# Side-chain changes in a nanobody against a YCII-related protein

The target was a YCII-related domain-containing protein from Myxococcota, possibly a single domain of it. All structures and changes in binding described here were computed, not measured.

Target sequence: MMHIFECHLVAGSDPSTLLSEEALRETQAQVMTPDEARAVGFGKFSEPKDGGEVRLVAVAMRDAQWIHRVMERSPIVTSYKVHEVG

Starting nanobody: DVQLVESGGGLVQPGGSLRLSCAASGFTFSDYFMGWFRQAPGKEREFIGAIDDEGDIIYYADSEQGRFTISRDNSKNTLYLQMNSLRPEDTAVYYCAKLRRGKESQSGNPTEIYWGQGTLVTVSS

Folding the sequences together gives this model.
Amino acid sequence: MMHIFECHLVAGSDPSTLLSEEALRETQAQVMTPDEARAVGFGKFSEPKDGGEVRLVAVAMRDAQWIHRVMERSPIVTSYKVHEVG
Amino acid sequence: DVQLVESGGGLVQPGGSLRLSCAASGFTFSDYFMGWFRQAPGKEREFIGAIDDEGDIIYYADSEQGRFTISRDNSKNTLYLQMNSLRPEDTAVYYCAKLRRGKESQSGNPTEIYWGQGTLVTVSS
């Protein structure tokens, strides 16, 4: 029912820009730091490379295609992986 | 073999402008996101910004917005950085970087960044 996007970001980028205000509003996506994700029981994701950041984006399955398009086109995303939960 | 060759650096007075170029070879340039970084003496490498494979989406790091413009010409396999209103604090070695391949939807592994040799920009009276 939920998809968690494991997003790796370029070192020095601002993770708060990963999703636009429009995307957050339309998808109700929750963007979590690694610590926040672990606190809610999700702890399996890769270590960042080159000093980059990791963010976990939780979204309902029906909105996942929007998040895919964002991650595919974002210049600060160096890689991403989708986890299906639930 | 991947090669990134930066050029256009030099000595410039405060308030001046420079345009840096990065000639790319050894890969399909139009398939890749690209970025600019810089490293001032004694400091960590600093992200300037990145541009997607088509040149449609550009990210600029917060501190240099409005003075720097990133662009690319895929027909010439070249990435550009236009720098205006230069300040002594902009003195650094500027690096072109090859980021991830565009259109690659789900990669389990973080992409390794490939760096150019750098070009020196000195802003001084």

Residues are numbered sequentially along each chain, not by an antibody scheme.

In the starting model, binder F33 in CDR1 and A50 and I57 in CDR2 gathered around target P75. Framework residues F37 and F47 covered target V10, while binder Y59 lay against target S13, T17 and I76. In CDR3, R100 hydrogen-bonded to the target backbone at M71, E72 and V77, and binder S107 and T111 bonded to the target strand carrying T78 and Y80. Each trial was built on, and compared with, the best design so far, called the template.

Trial 1. D52→Y + Y59→W + S107→D in the binder was expected to lower affinity sharply. Binder Y59 had hydrogen-bonded to the backbone of target D14, a bond that tryptophan, bulkier and without a hydroxyl, might not reproduce. The variant could not be placed reliably, so the cause stayed open.

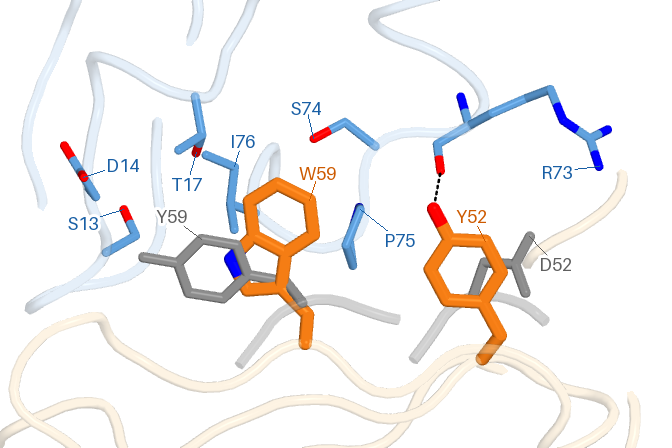
Y59→W and D52→Y near target D14, R73 and P75, with old side chains gray, new ones orange and target residues blue. Throughout, dashed lines are the polar contacts of just the one model drawn; the discussion ignores those that don't recur across predictions.

Trial 2. Scoring of I57→W + S105→R + P110→V placed its predicted binding below the template. Binder I57 had rested on target R73 and P75, and binder P110 on target H8. Tryptophan may have crowded the first patch, but no dependable model emerged to show it.

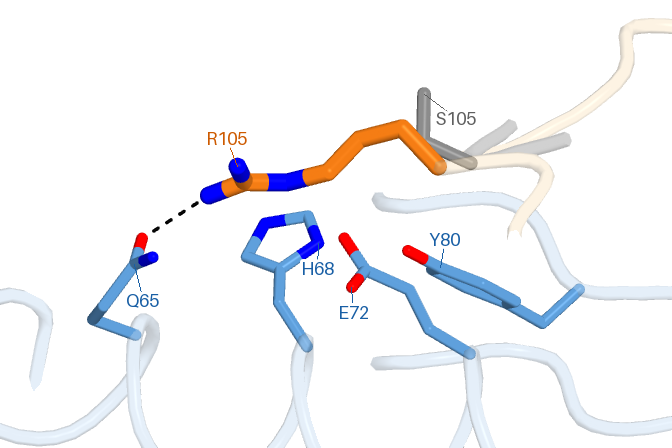
S105→R near target H68, E72 and Y80.

Trial 3. The binder with F33→M + I57→G + Y59→F was a much weaker predicted hit than the template. The changes removed a ring and a branched side chain from around target P75, along with the hydroxyl suited to bonding target D14. Any of these losses could have mattered, and the new pose was uncertain.

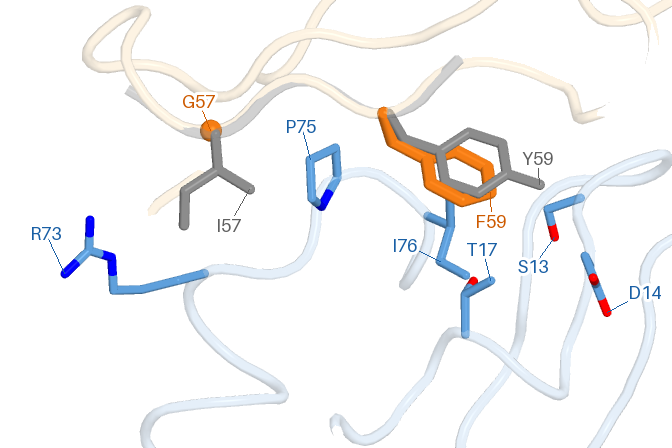
Y59→F and I57→G laid onto the template's pose, near target D14, R73 and P75.

Trial 4. D52→Y + I57→T + L99→D was expected to reduce affinity greatly. All three original residues lay by target P75, although only binder I57 made substantial contact. More polar neighbours may suit that nonpolar ring poorly, but there was no trustworthy pose to check.

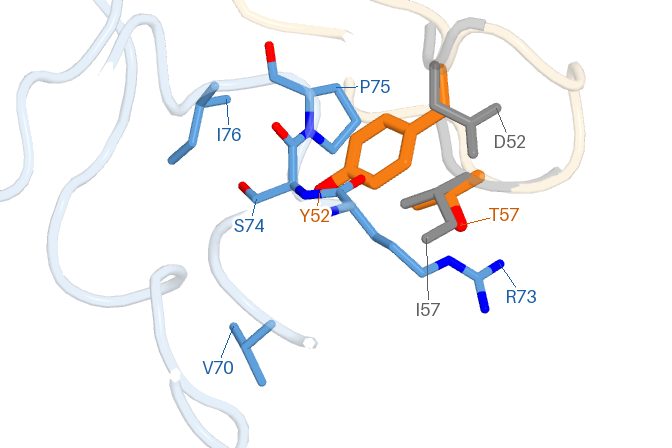
D52→Y and I57→T overlaid on the template's pose, beside target R73 and P75.

Trial 5. Predicted binding for R100→L + S105→G + E112→D fell far below the template. Leucine cannot form the side-chain hydrogen bonds that binder R100 had made to the target backbone. Since binder S105 and E112 had little contact to lose, the arginine was the likeliest cause, though it was not changed alone and the variant found no clear pose.

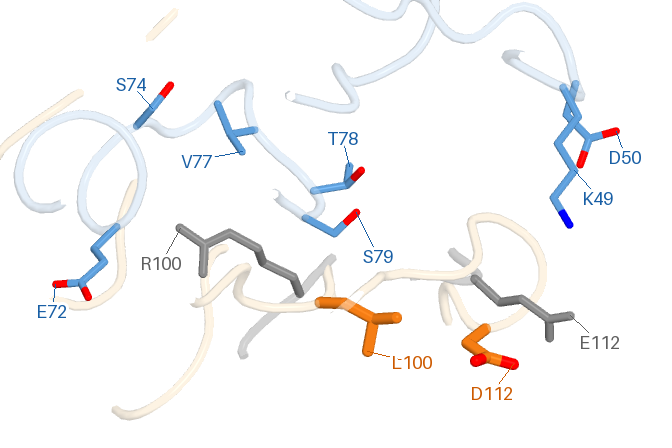
R100→L and E112→D near target K49, E72, V77 and T78.

Trial 6. The binder with F33→H was a stronger predicted hit. Phenylalanine had only leaned on target R73, S74 and P75. Histidine stayed against R73 and P75 and added a hydrogen bond to the backbone of target E72, suggesting that a ring with polar atoms suited this spot. Nearby, binder D52 settled onto target P75 and binder D56 gained a salt bridge with target R73. This became the template.

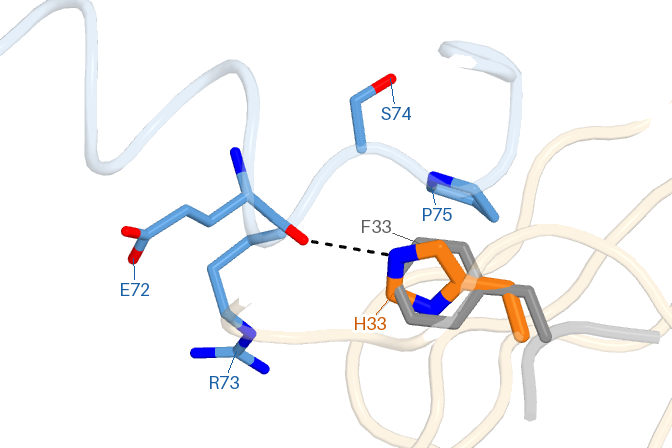
F33→H beside target E72, R73, S74 and P75.

Trial 7. D52→N + I57→V + S105→T was expected to raise affinity. Binder position 52 traded a salt bridge with target R73 for a hydrogen bond to its backbone, which an amide can donate and a carboxylate cannot. The shorter V57 kept target P75 but lost R73, and binder T105 preserved a backbone bond to target Y80. All three changes were carried forward.

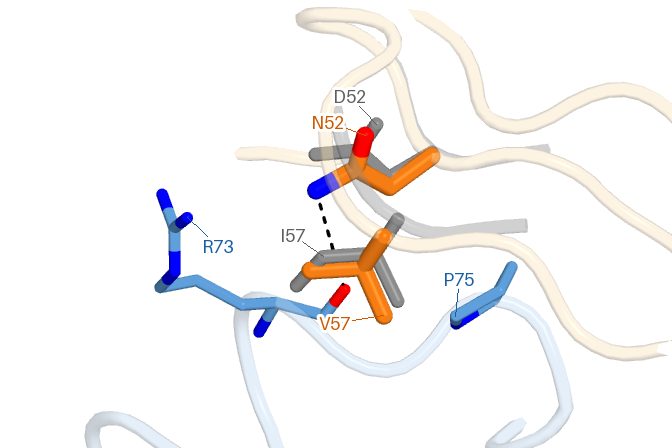
D52→N and I57→V beside target R73 and P75.

Trial 8. Scoring placed K103→G below the template in predicted binding. Both residues only grazed target E72, yet binder H33 lost a hydrogen bond to the backbone of target S74. Glycine may have loosened CDR3; the local contacts offered no explanation.

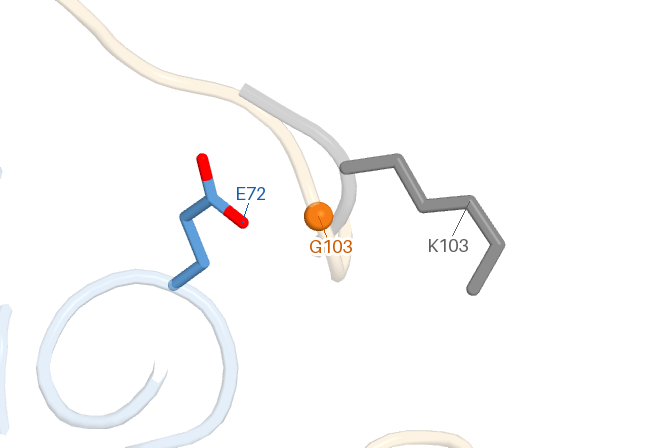
K103→G near target E72.

Trial 9. The binder with T105→S was predicted to be a comparable hit. Serine lost the bond to target Y80, while binder Q106 gained one to the backbone of target V82. This reversal suggested that the gain in trial 7 came mainly from one or both CDR2 changes. The template kept T105.

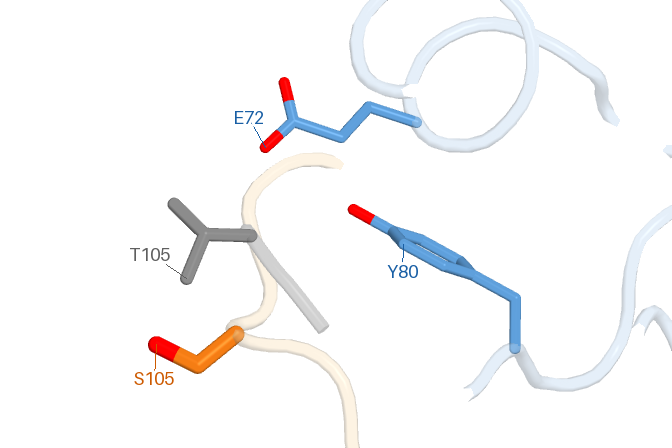
T105→S near target E72 and Y80.

Trial 10. Y59→V + G102→Y + T105→N was expected to lower affinity. Valine touched target P75 and I76 but gave up tyrosine's contacts with S13, D14 and T17, and binder F47 lost target I76. Binder N105 paired backbones with target Y80, while Y102 hardly reached the target. The shorter reach at position 59 was a plausible cause.

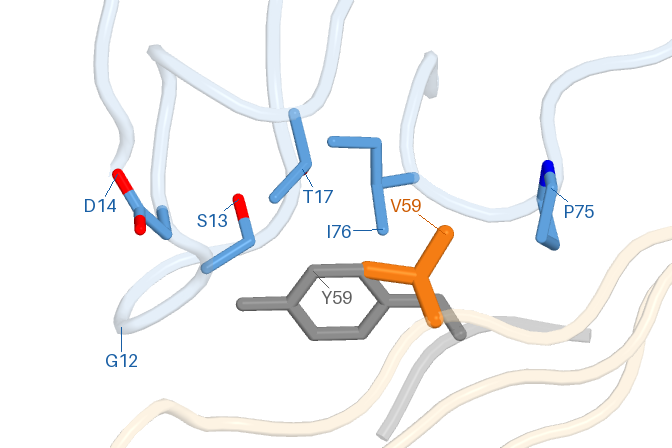
Y59→V among target S13, D14, T17, P75 and I76.

Trial 11. Computed binding for I51→M + N52→Q + T105→E ranked far below the template. Binder N52 had fitted against target P75 while bonding to the R73 backbone, and glutamine's extra carbon might misplace the amide. With three changes and no reliable pose, this remained a guess.

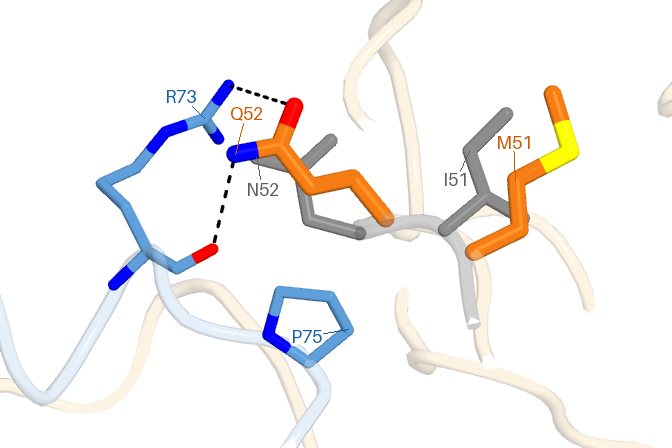
N52→Q and I51→M near target R73 and P75.

Trial 12. The binder with N52→P + E104→Y + S107→T was a far weaker predicted hit. Proline still touched target P75 but could not donate a hydrogen bond to R73. Binder Y104 and T107 lay against the target strand at S79 to K81, but both positions lost their bonds to Y80. Packing apparently did not make up for the missing hydrogen bonds.

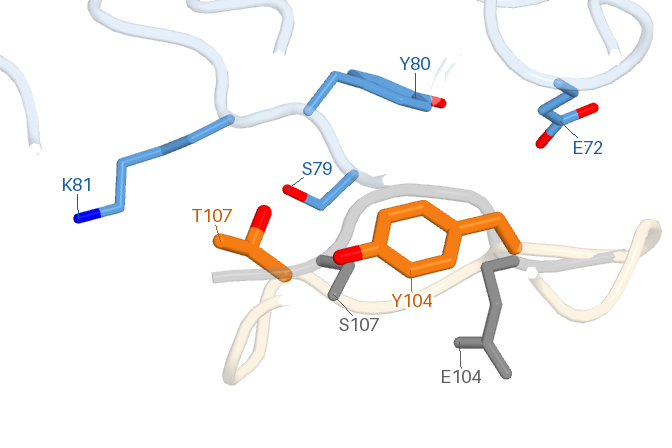
E104→Y and S107→T beside target S79, Y80 and K81.

Trial 13. D56→E + S107→N + T111→P was expected to weaken binding. Binder E56 kept the salt bridge with target R73, and N107 the backbone pairing with target Y80. Proline touched target T78 without threonine's hydrogen bond. Elsewhere, binder E54 lost its salt bridge with target R73 and binder P110 left target K49, so the cost could not be traced to one change.

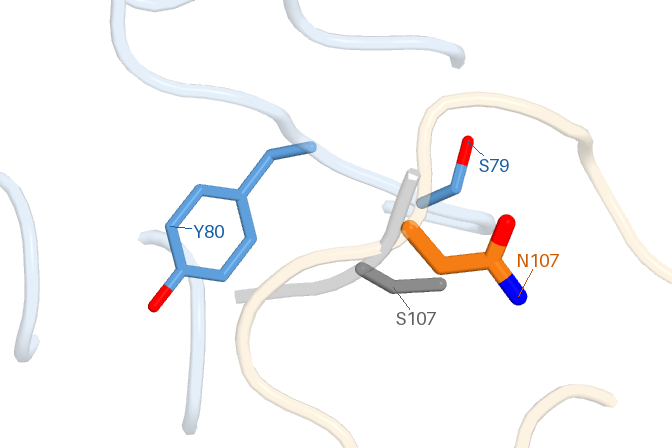
S107→N beside target S79 and Y80.

Trial 14. Scoring put N52→L + G102→N + P110→W far below the template in predicted affinity. Leucine removed the amide that had bonded to target R73, and tryptophan added considerable bulk where proline had met target K49. Either might have disturbed the fit, but the complex could not be modelled with confidence.

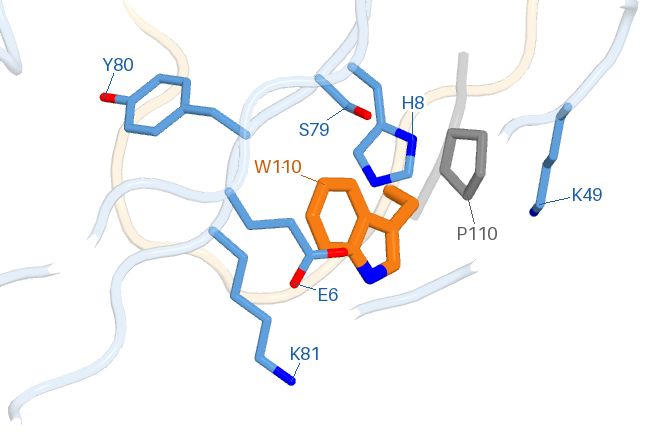
P110→W near target H8, K49 and S79.

Trial 15. The binder with A50→D + G102→Y + T105→E was predicted to be a much weaker hit. Binder A50 had sat against target P75, where burying a charge would probably be costly. No convincing pose was available to separate the three effects.

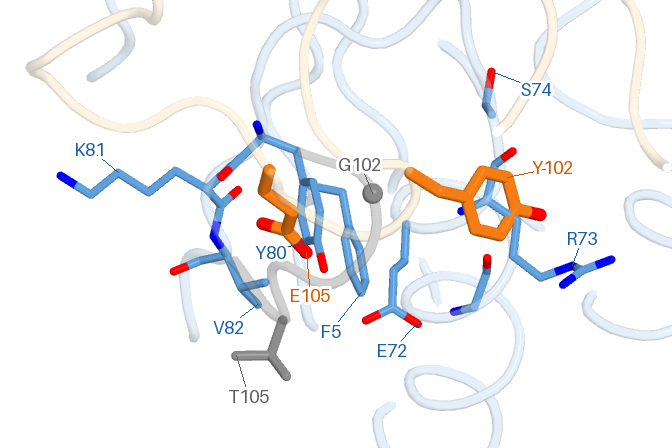
T105→E and G102→Y laid onto the template's pose, near target E72, R73 and Y80.

Trial 16. D53→N + V57→I + K103→R was expected to increase affinity. The restored isoleucine reached target R73 as well as P75. Binder H33 also gained contact with R73, and binder Q106 bonded to the backbone of target V82. Binder N53 made no lasting contact and R103 only brushed target E72, so fuller packing around R73 was a plausible but untested explanation. All three changes entered the template.

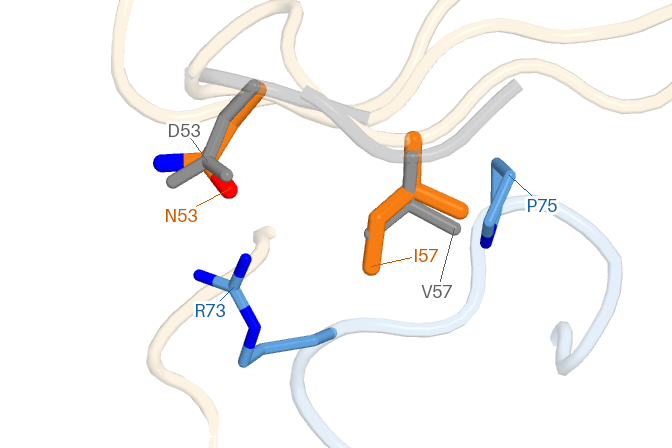
V57→I and D53→N near target R73 and P75.

Trial 17. Scoring of T111→P placed its predicted binding level with the template. Proline gave up threonine's hydrogen bonds to target T78, and binder Q106 lost its bond to target V82, so the contacts did not explain the tolerance. The result hinted that proline alone was not behind trial 13, although the template had since changed. T111 stayed.

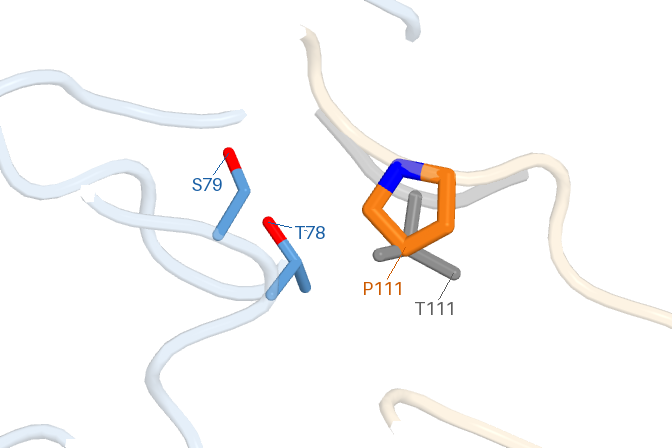
T111→P beside target T78 and S79.

Trial 18. The binder with Q106→N was a comparable predicted hit. The shorter amide no longer lay against target Y80 and K81 but still bonded to the V82 backbone, suggesting that this packing added little. The template kept Q106.

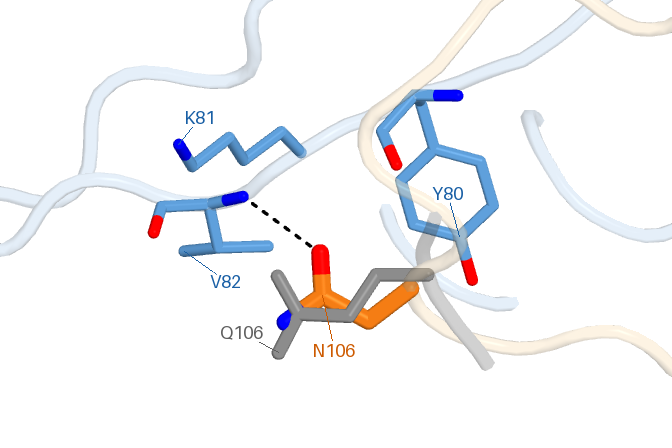
Q106→N beside target Y80, K81 and V82.

The best design was that of trial 16, differing from the start by F33→H + D52→N + D53→N + K103→R + S105→T. Its predicted binding ranked far above the start, and its interface was modelled with confidence.

Final nanobody: DVQLVESGGGLVQPGGSLRLSCAASGFTFSDYHMGWFRQAPGKEREFIGAINNEGDIIYYADSEQGRFTISRDNSKNTLYLQMNSLRPEDTAVYYCAKLRRGRETQSGNPTEIYWGQGTLVTVSS

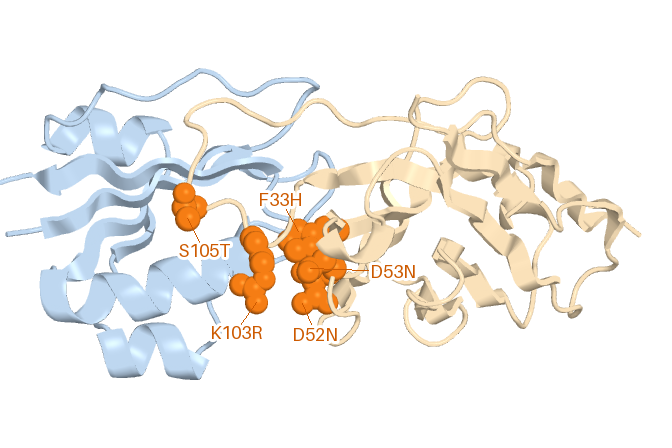
The final complex, with the target pale blue, the binder pale orange and side chains that differ from the start as orange spheres.

Against this target, the predictions favor a binder that surrounds target R73 and P75 while hydrogen-bonding to the nearby backbone. On the binder, that means histidine at 33, the only gain shown by a lone change, with asparagine at 52, isoleucine or valine at 57, a small A50, and acidic E54 and D56 facing the arginine. Binder F37, F47 and Y59 supply aromatic cover from target V10 to T17. In CDR3, R100 bonds to the target backbone and S107 pairs with target Y80, while serine at 105, asparagine at 106 and proline at 111 are each tolerated.

The predictions disfavor glycine at binder position 103. With less certainty, because these changes came in groups, they also argue against replacing Y59 or R100, putting bulky residues or proline at 52, and placing acidic side chains at 50 or 99 beside target P75.